# A nanobody against a Mesorhizobium DUF982 protein

The target is a DUF982 domain-containing protein from an unclassified Mesorhizobium, possibly just one domain of it.

Target sequence: MNVLGHEISDQTIDAALRWFPPERSFTFNDFQLALTRCGCPREVSDRAADRILQKARKAGTHVYSGGRWKRAKVRAL

The site spans a helix running through D10, D14 and R18, another bearing K55, A56 and A59, the region around T61, and the tail from R71 to L77. The binder is a 125-residue nanobody.

Starting binder: QVQLQESGGGLVQAGGSLRLSCAASGRTDYVYTVGWFRKAPGKEREFVAAIKIIGGNIYYADSVKGRFAFSRDNAKNTVYLQMNSLKPEDTAVYYCVAISYDSLMLRSSRVYDYWGQGTQVTVSS

Numbering is sequential along each chain, not by an antibody scheme. All structures and effects here come from computation, not experiment. Substitutions are always in the binder, and each design is compared with the running best, initially the starting binder.

## CDR1 and CDR3 across the site

Design 1, Y30D with D102L, gives a large predicted loss. Originally, binder Y30 lies against target P22, R71, A72 and K73, and binder D102 against target T61. The variant cannot be placed reliably, so its contacts are unknown.

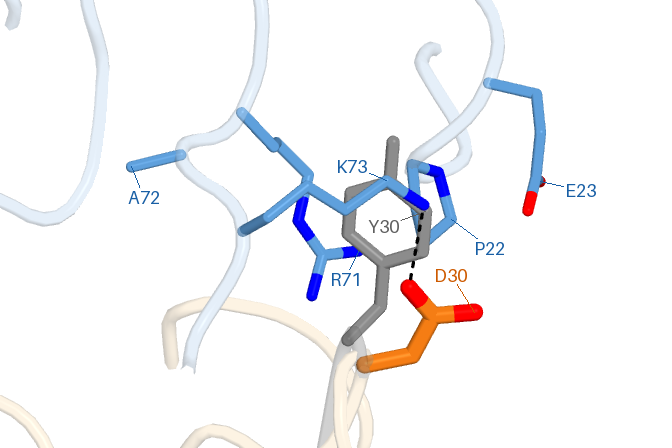
Y30D near target P22, R71 and K73, with the old side chain gray, the new one orange and target residues blue. In every panel, a dashed line is a polar contact in that particular model; the text follows the consensus of the predictions, so the two can differ.

Design 2 pairs Y101W with L104Y and is expected to hurt. Binder residue 101 still meets target D14 and R18, and 104 still meets D10, I13 and D14. These unchanged contacts do not explain the loss.

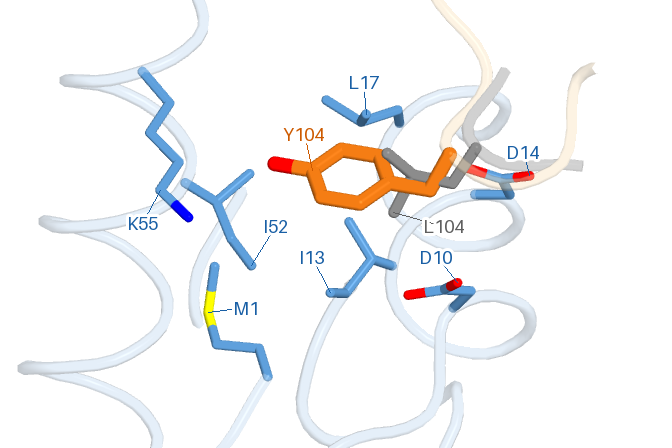
L104Y beside target D10, I13 and D14.

Design 3, with Y30R, I53L and S100A, is far less likely to bind, by the model. The arginine keeps target P22 and pairs with E23, but gives up the ring's contacts with R71 through K73. Binder R27 and D29 also lose their salt bridges to target E23 and K73. Positions 53 and 100 keep their partners, so suspicion falls on the missing ring.

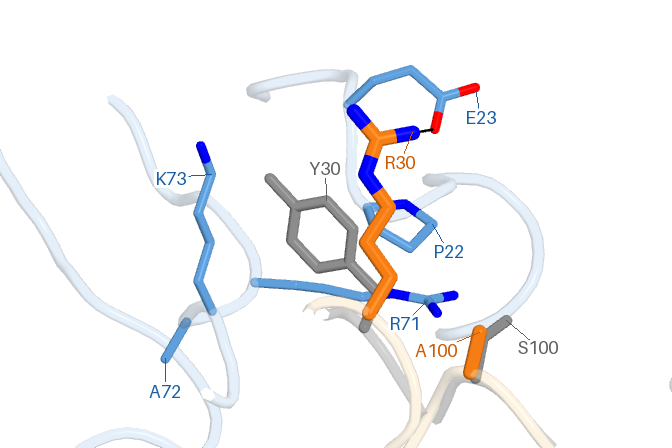
Y30R and S100A with target P22, E23 and R71.

In design 4, S100P and D113E are computed to be unfavorable. The backbone hydrogen bond to target R71 and the salt bridge to target R18 both survive. Proline's rigidity or glutamate's extra length may cost something the contacts do not show.

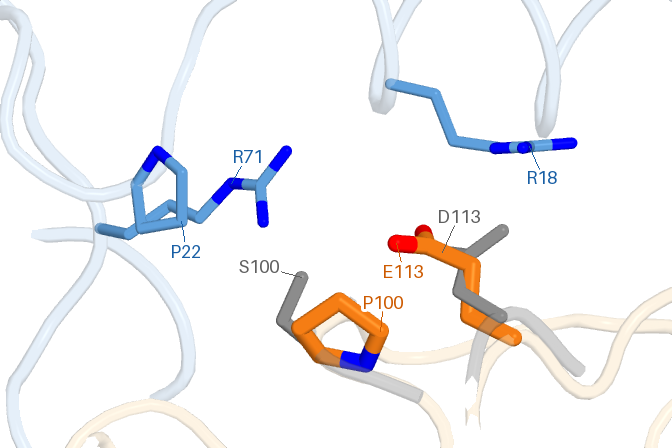
S100P and D113E with target R18 and R71.

Design 5 combines R27P, Y30N and Y101R and is predicted to diminish binding sharply. No dependable complex emerges. The substitutions remove the partner of target E23 and two aromatic rings, one replaced by a positive charge where target R18 could repel it.

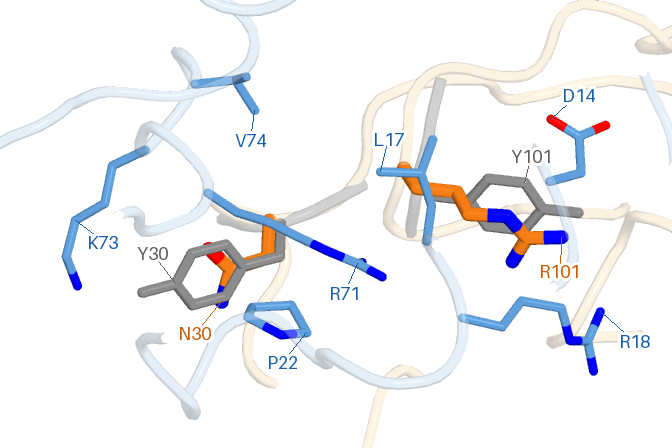
Y30N and Y101R near target R18, P22 and R71.

Design 6, V31M with M105H, brings a large predicted loss. Binder M31 still touches target L77. Histidine hydrogen-bonds to target D10 but drops methionine's contacts with Q11 and D14. Binder framework residue R72 also loses its hydrogen bonds to the target's tail, so the damage could arise at either end.

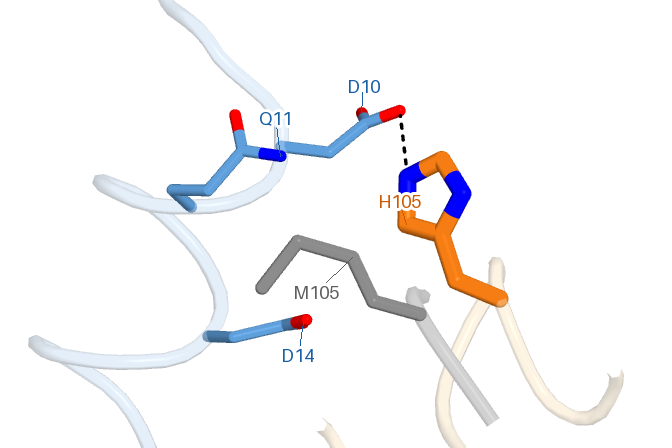
M105H beside target D10, Q11 and D14.

Design 7, Y30F with Y101F, leaves predicted binding about the same. Both rings keep their neighbors, with F30 adding target E23 and F101 adding target L17. The hydroxyls appear dispensable, suggesting that these positions work through their flat aromatic faces.

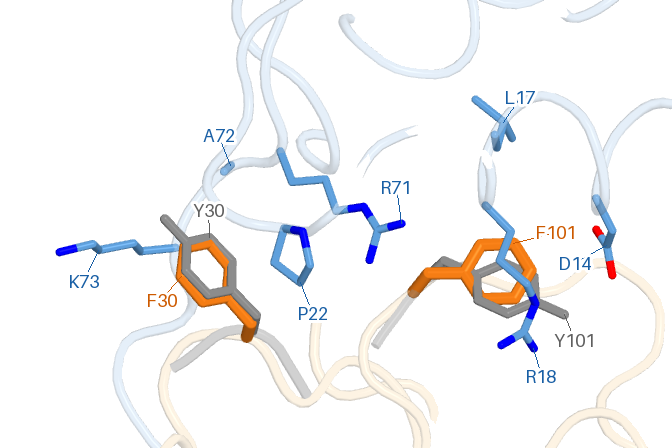
Y30F and Y101F with target L17, R18, P22 and K73.

Design 8 introduces D29T and Y32W, which are expected to hurt badly. The model finds no trustworthy arrangement. Threonine cannot reproduce the salt bridge to target K73, and tryptophan lacks the hydroxyl with which binder Y32 probably bonds to the backbone of target T61 and A72.

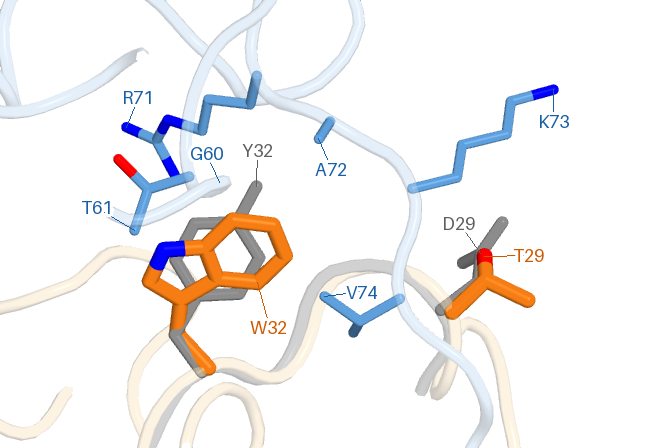
Y32W and D29T near target T61, A72 and K73.

## The surface between the target's helices

Design 9, R27H with D102F, is predicted to boost binding. Histidine gives up the salt bridge to target E23 and finds no lasting partner. Where aspartate touched only target T61, phenylalanine also reaches L17, K55, A56 and A59. Covering this largely nonpolar patch is the likely benefit, though neither substitution is tested alone. This design becomes the running best.

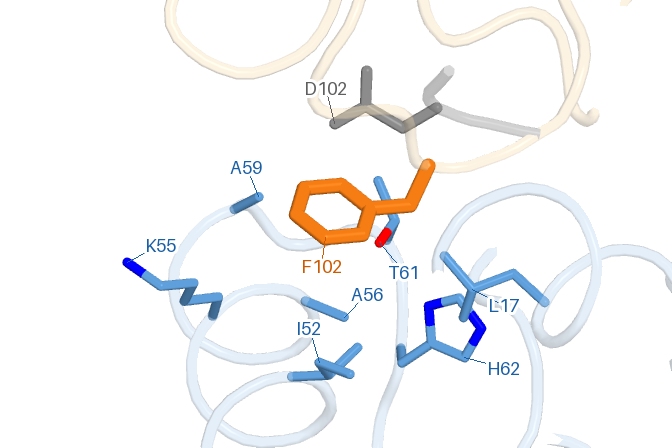
D102F among target L17, K55, A56, A59 and T61.

Design 10 adds Y30D, Y32R and S103N and is computed to be strongly unfavorable. Its position on the target is unresolved. Both CDR1 tyrosines are gone, and the hydrogen bond from binder S103 to target D14 is put at risk, so blame cannot be apportioned.

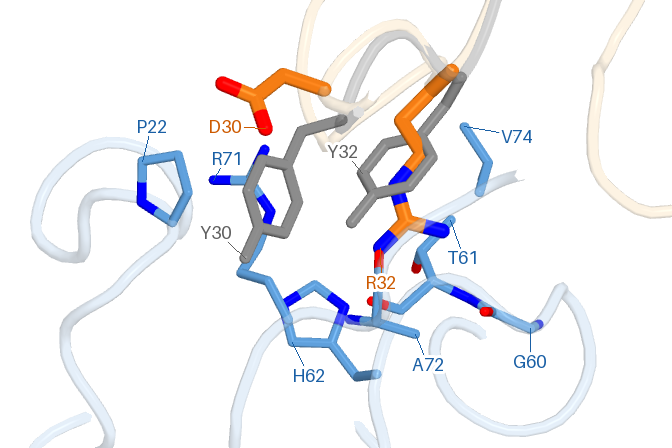
Y32R and Y30D, laid onto the earlier design's pose, near target P22, T61 and R71.

Design 11, K52R with S100D, makes no appreciable predicted difference and is not kept. Neither side chain at binder position 52 holds a stable contact. Position 100 bonds to target R71 through the backbone, which may explain why aspartate is tolerated.

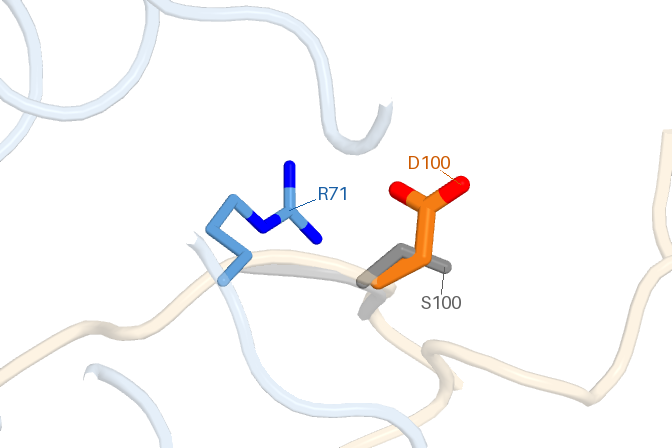
S100D beside target R71.

## CDR3 along the acidic helix

In design 12, V31L and M105R are computed to be roughly neutral, and neither is retained. Arginine forms salt bridges with target D10 and D14, while leucine only grazes target V74 and L77. The effects may cancel, or the salt bridges may scarcely repay the cost of shedding water.

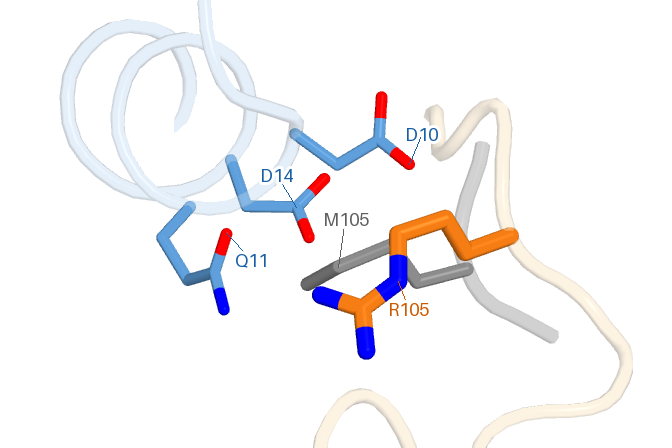
M105R with target D10, Q11 and D14.

Design 13, with F102D, L104F and M105R, shows a large predicted loss. Binder F104 adds contacts with target D10 and D14, and R105 pairs with D14, but the restored aspartate touches only target T61. Uncovering the nonpolar patch is the likeliest cause.

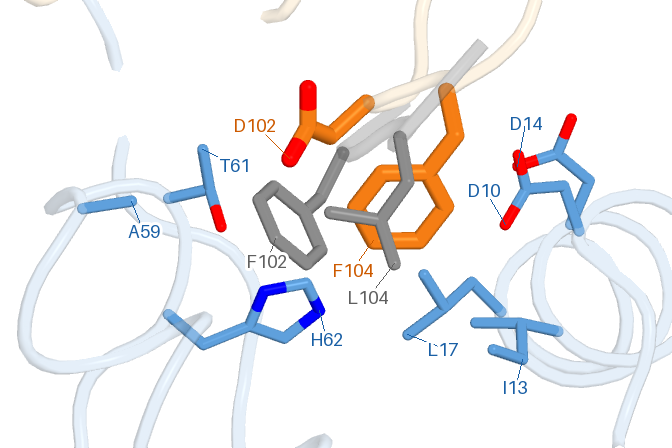
F102D and L104F with target I13, L17, A59 and T61.

Design 14 carries G55N, F102P and M105R and is less likely to bind, by the model. Proline touches target L17, T61 and H62 but leaves K55, A56 and A59, again suggesting that a broad ring fits better. Binder N55 finds no partner, R105 forms no salt bridge, and D29 loses its pairing with target K73.

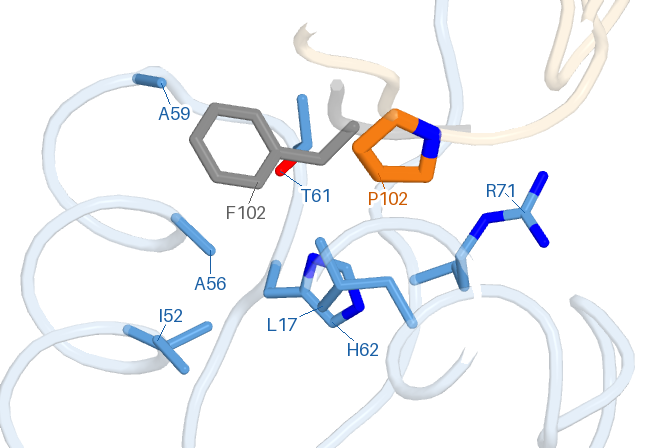
F102P near target L17, T61 and H62.

Design 15, S100D with M105G, yields a predicted gain. Binder D100 keeps the backbone bond to target R71, while glycine abandons methionine's contacts with target D10, Q11 and D14. Binder R110 now pairs with target D14, and binder L104 reaches target K55. Since S100D appeared in the neutral design 11, glycine plausibly helps by letting the loop resettle. Both substitutions enter the running best.

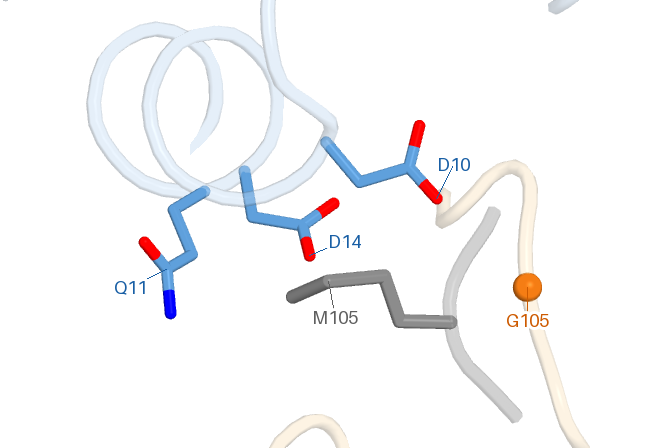
M105G beside target D10, Q11 and D14.

## CDR1 and CDR2 by the target's tail

Design 16 combines V31I, K52R and G55S and is expected to help. Isoleucine keeps valine's contact with target L77. Binder positions 52 and 55 previously had no stable partners; now S55 rests against target A59 and R52 brushes it. A few contacts elsewhere lapse, including binder I53 with target V74. Closer coverage of A59 may contribute, but no substitution can claim sole credit. All three are kept.

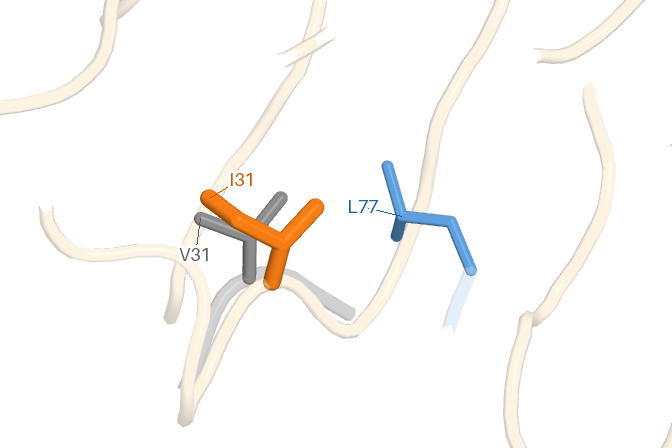
V31I beside target L77.

## The whole interface

Design 16 is the overall best, carrying R27H, V31I, K52R, G55S, S100D, D102F and M105G. Its predicted gain over the start is large, and its interface is modelled with confidence.

Final binder: QVQLQESGGGLVQAGGSLRLSCAASGHTDYIYTVGWFRKAPGKEREFVAAIRIISGNIYYADSVKGRFAFSRDNAKNTVYLQMNSLKPEDTAVYYCVAIDYFSLGLRSSRVYDYWGQGTQVTVSS

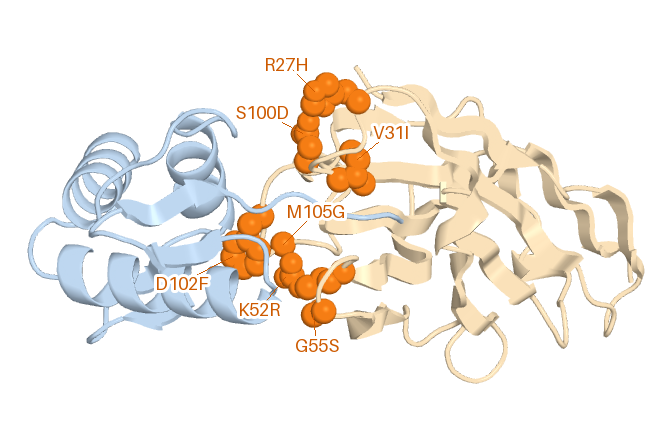
The final complex, with the target pale blue, the binder pale orange and side chains that differ from the start as orange spheres.

In CDR3, the predictions favor phenylalanine at binder position 102, covering target L17, A56, A59 and T61, and an aromatic ring at 101 beside target R18. Leucine at 104 and glycine at 105 suit the adjoining helix, where binder S103 and R110 engage target D14 and binder D113 pairs with target R18.

Along the target's tail, they favor an aromatic residue at binder position 30 against P22 and K73, aspartate at 29 for K73, tyrosine at 32 for the T61 and A72 backbone, and valine or isoleucine at 31 against L77. In CDR2, binder I54 and a small serine at 55 cover target A59.

The models argue against charged or small polar residues at binder position 30, replacing Y32, aspartate or proline at 102, and larger rings at 101 and 104, although each was tested only alongside other substitutions. A new salt bridge alone is no assurance of better predicted binding.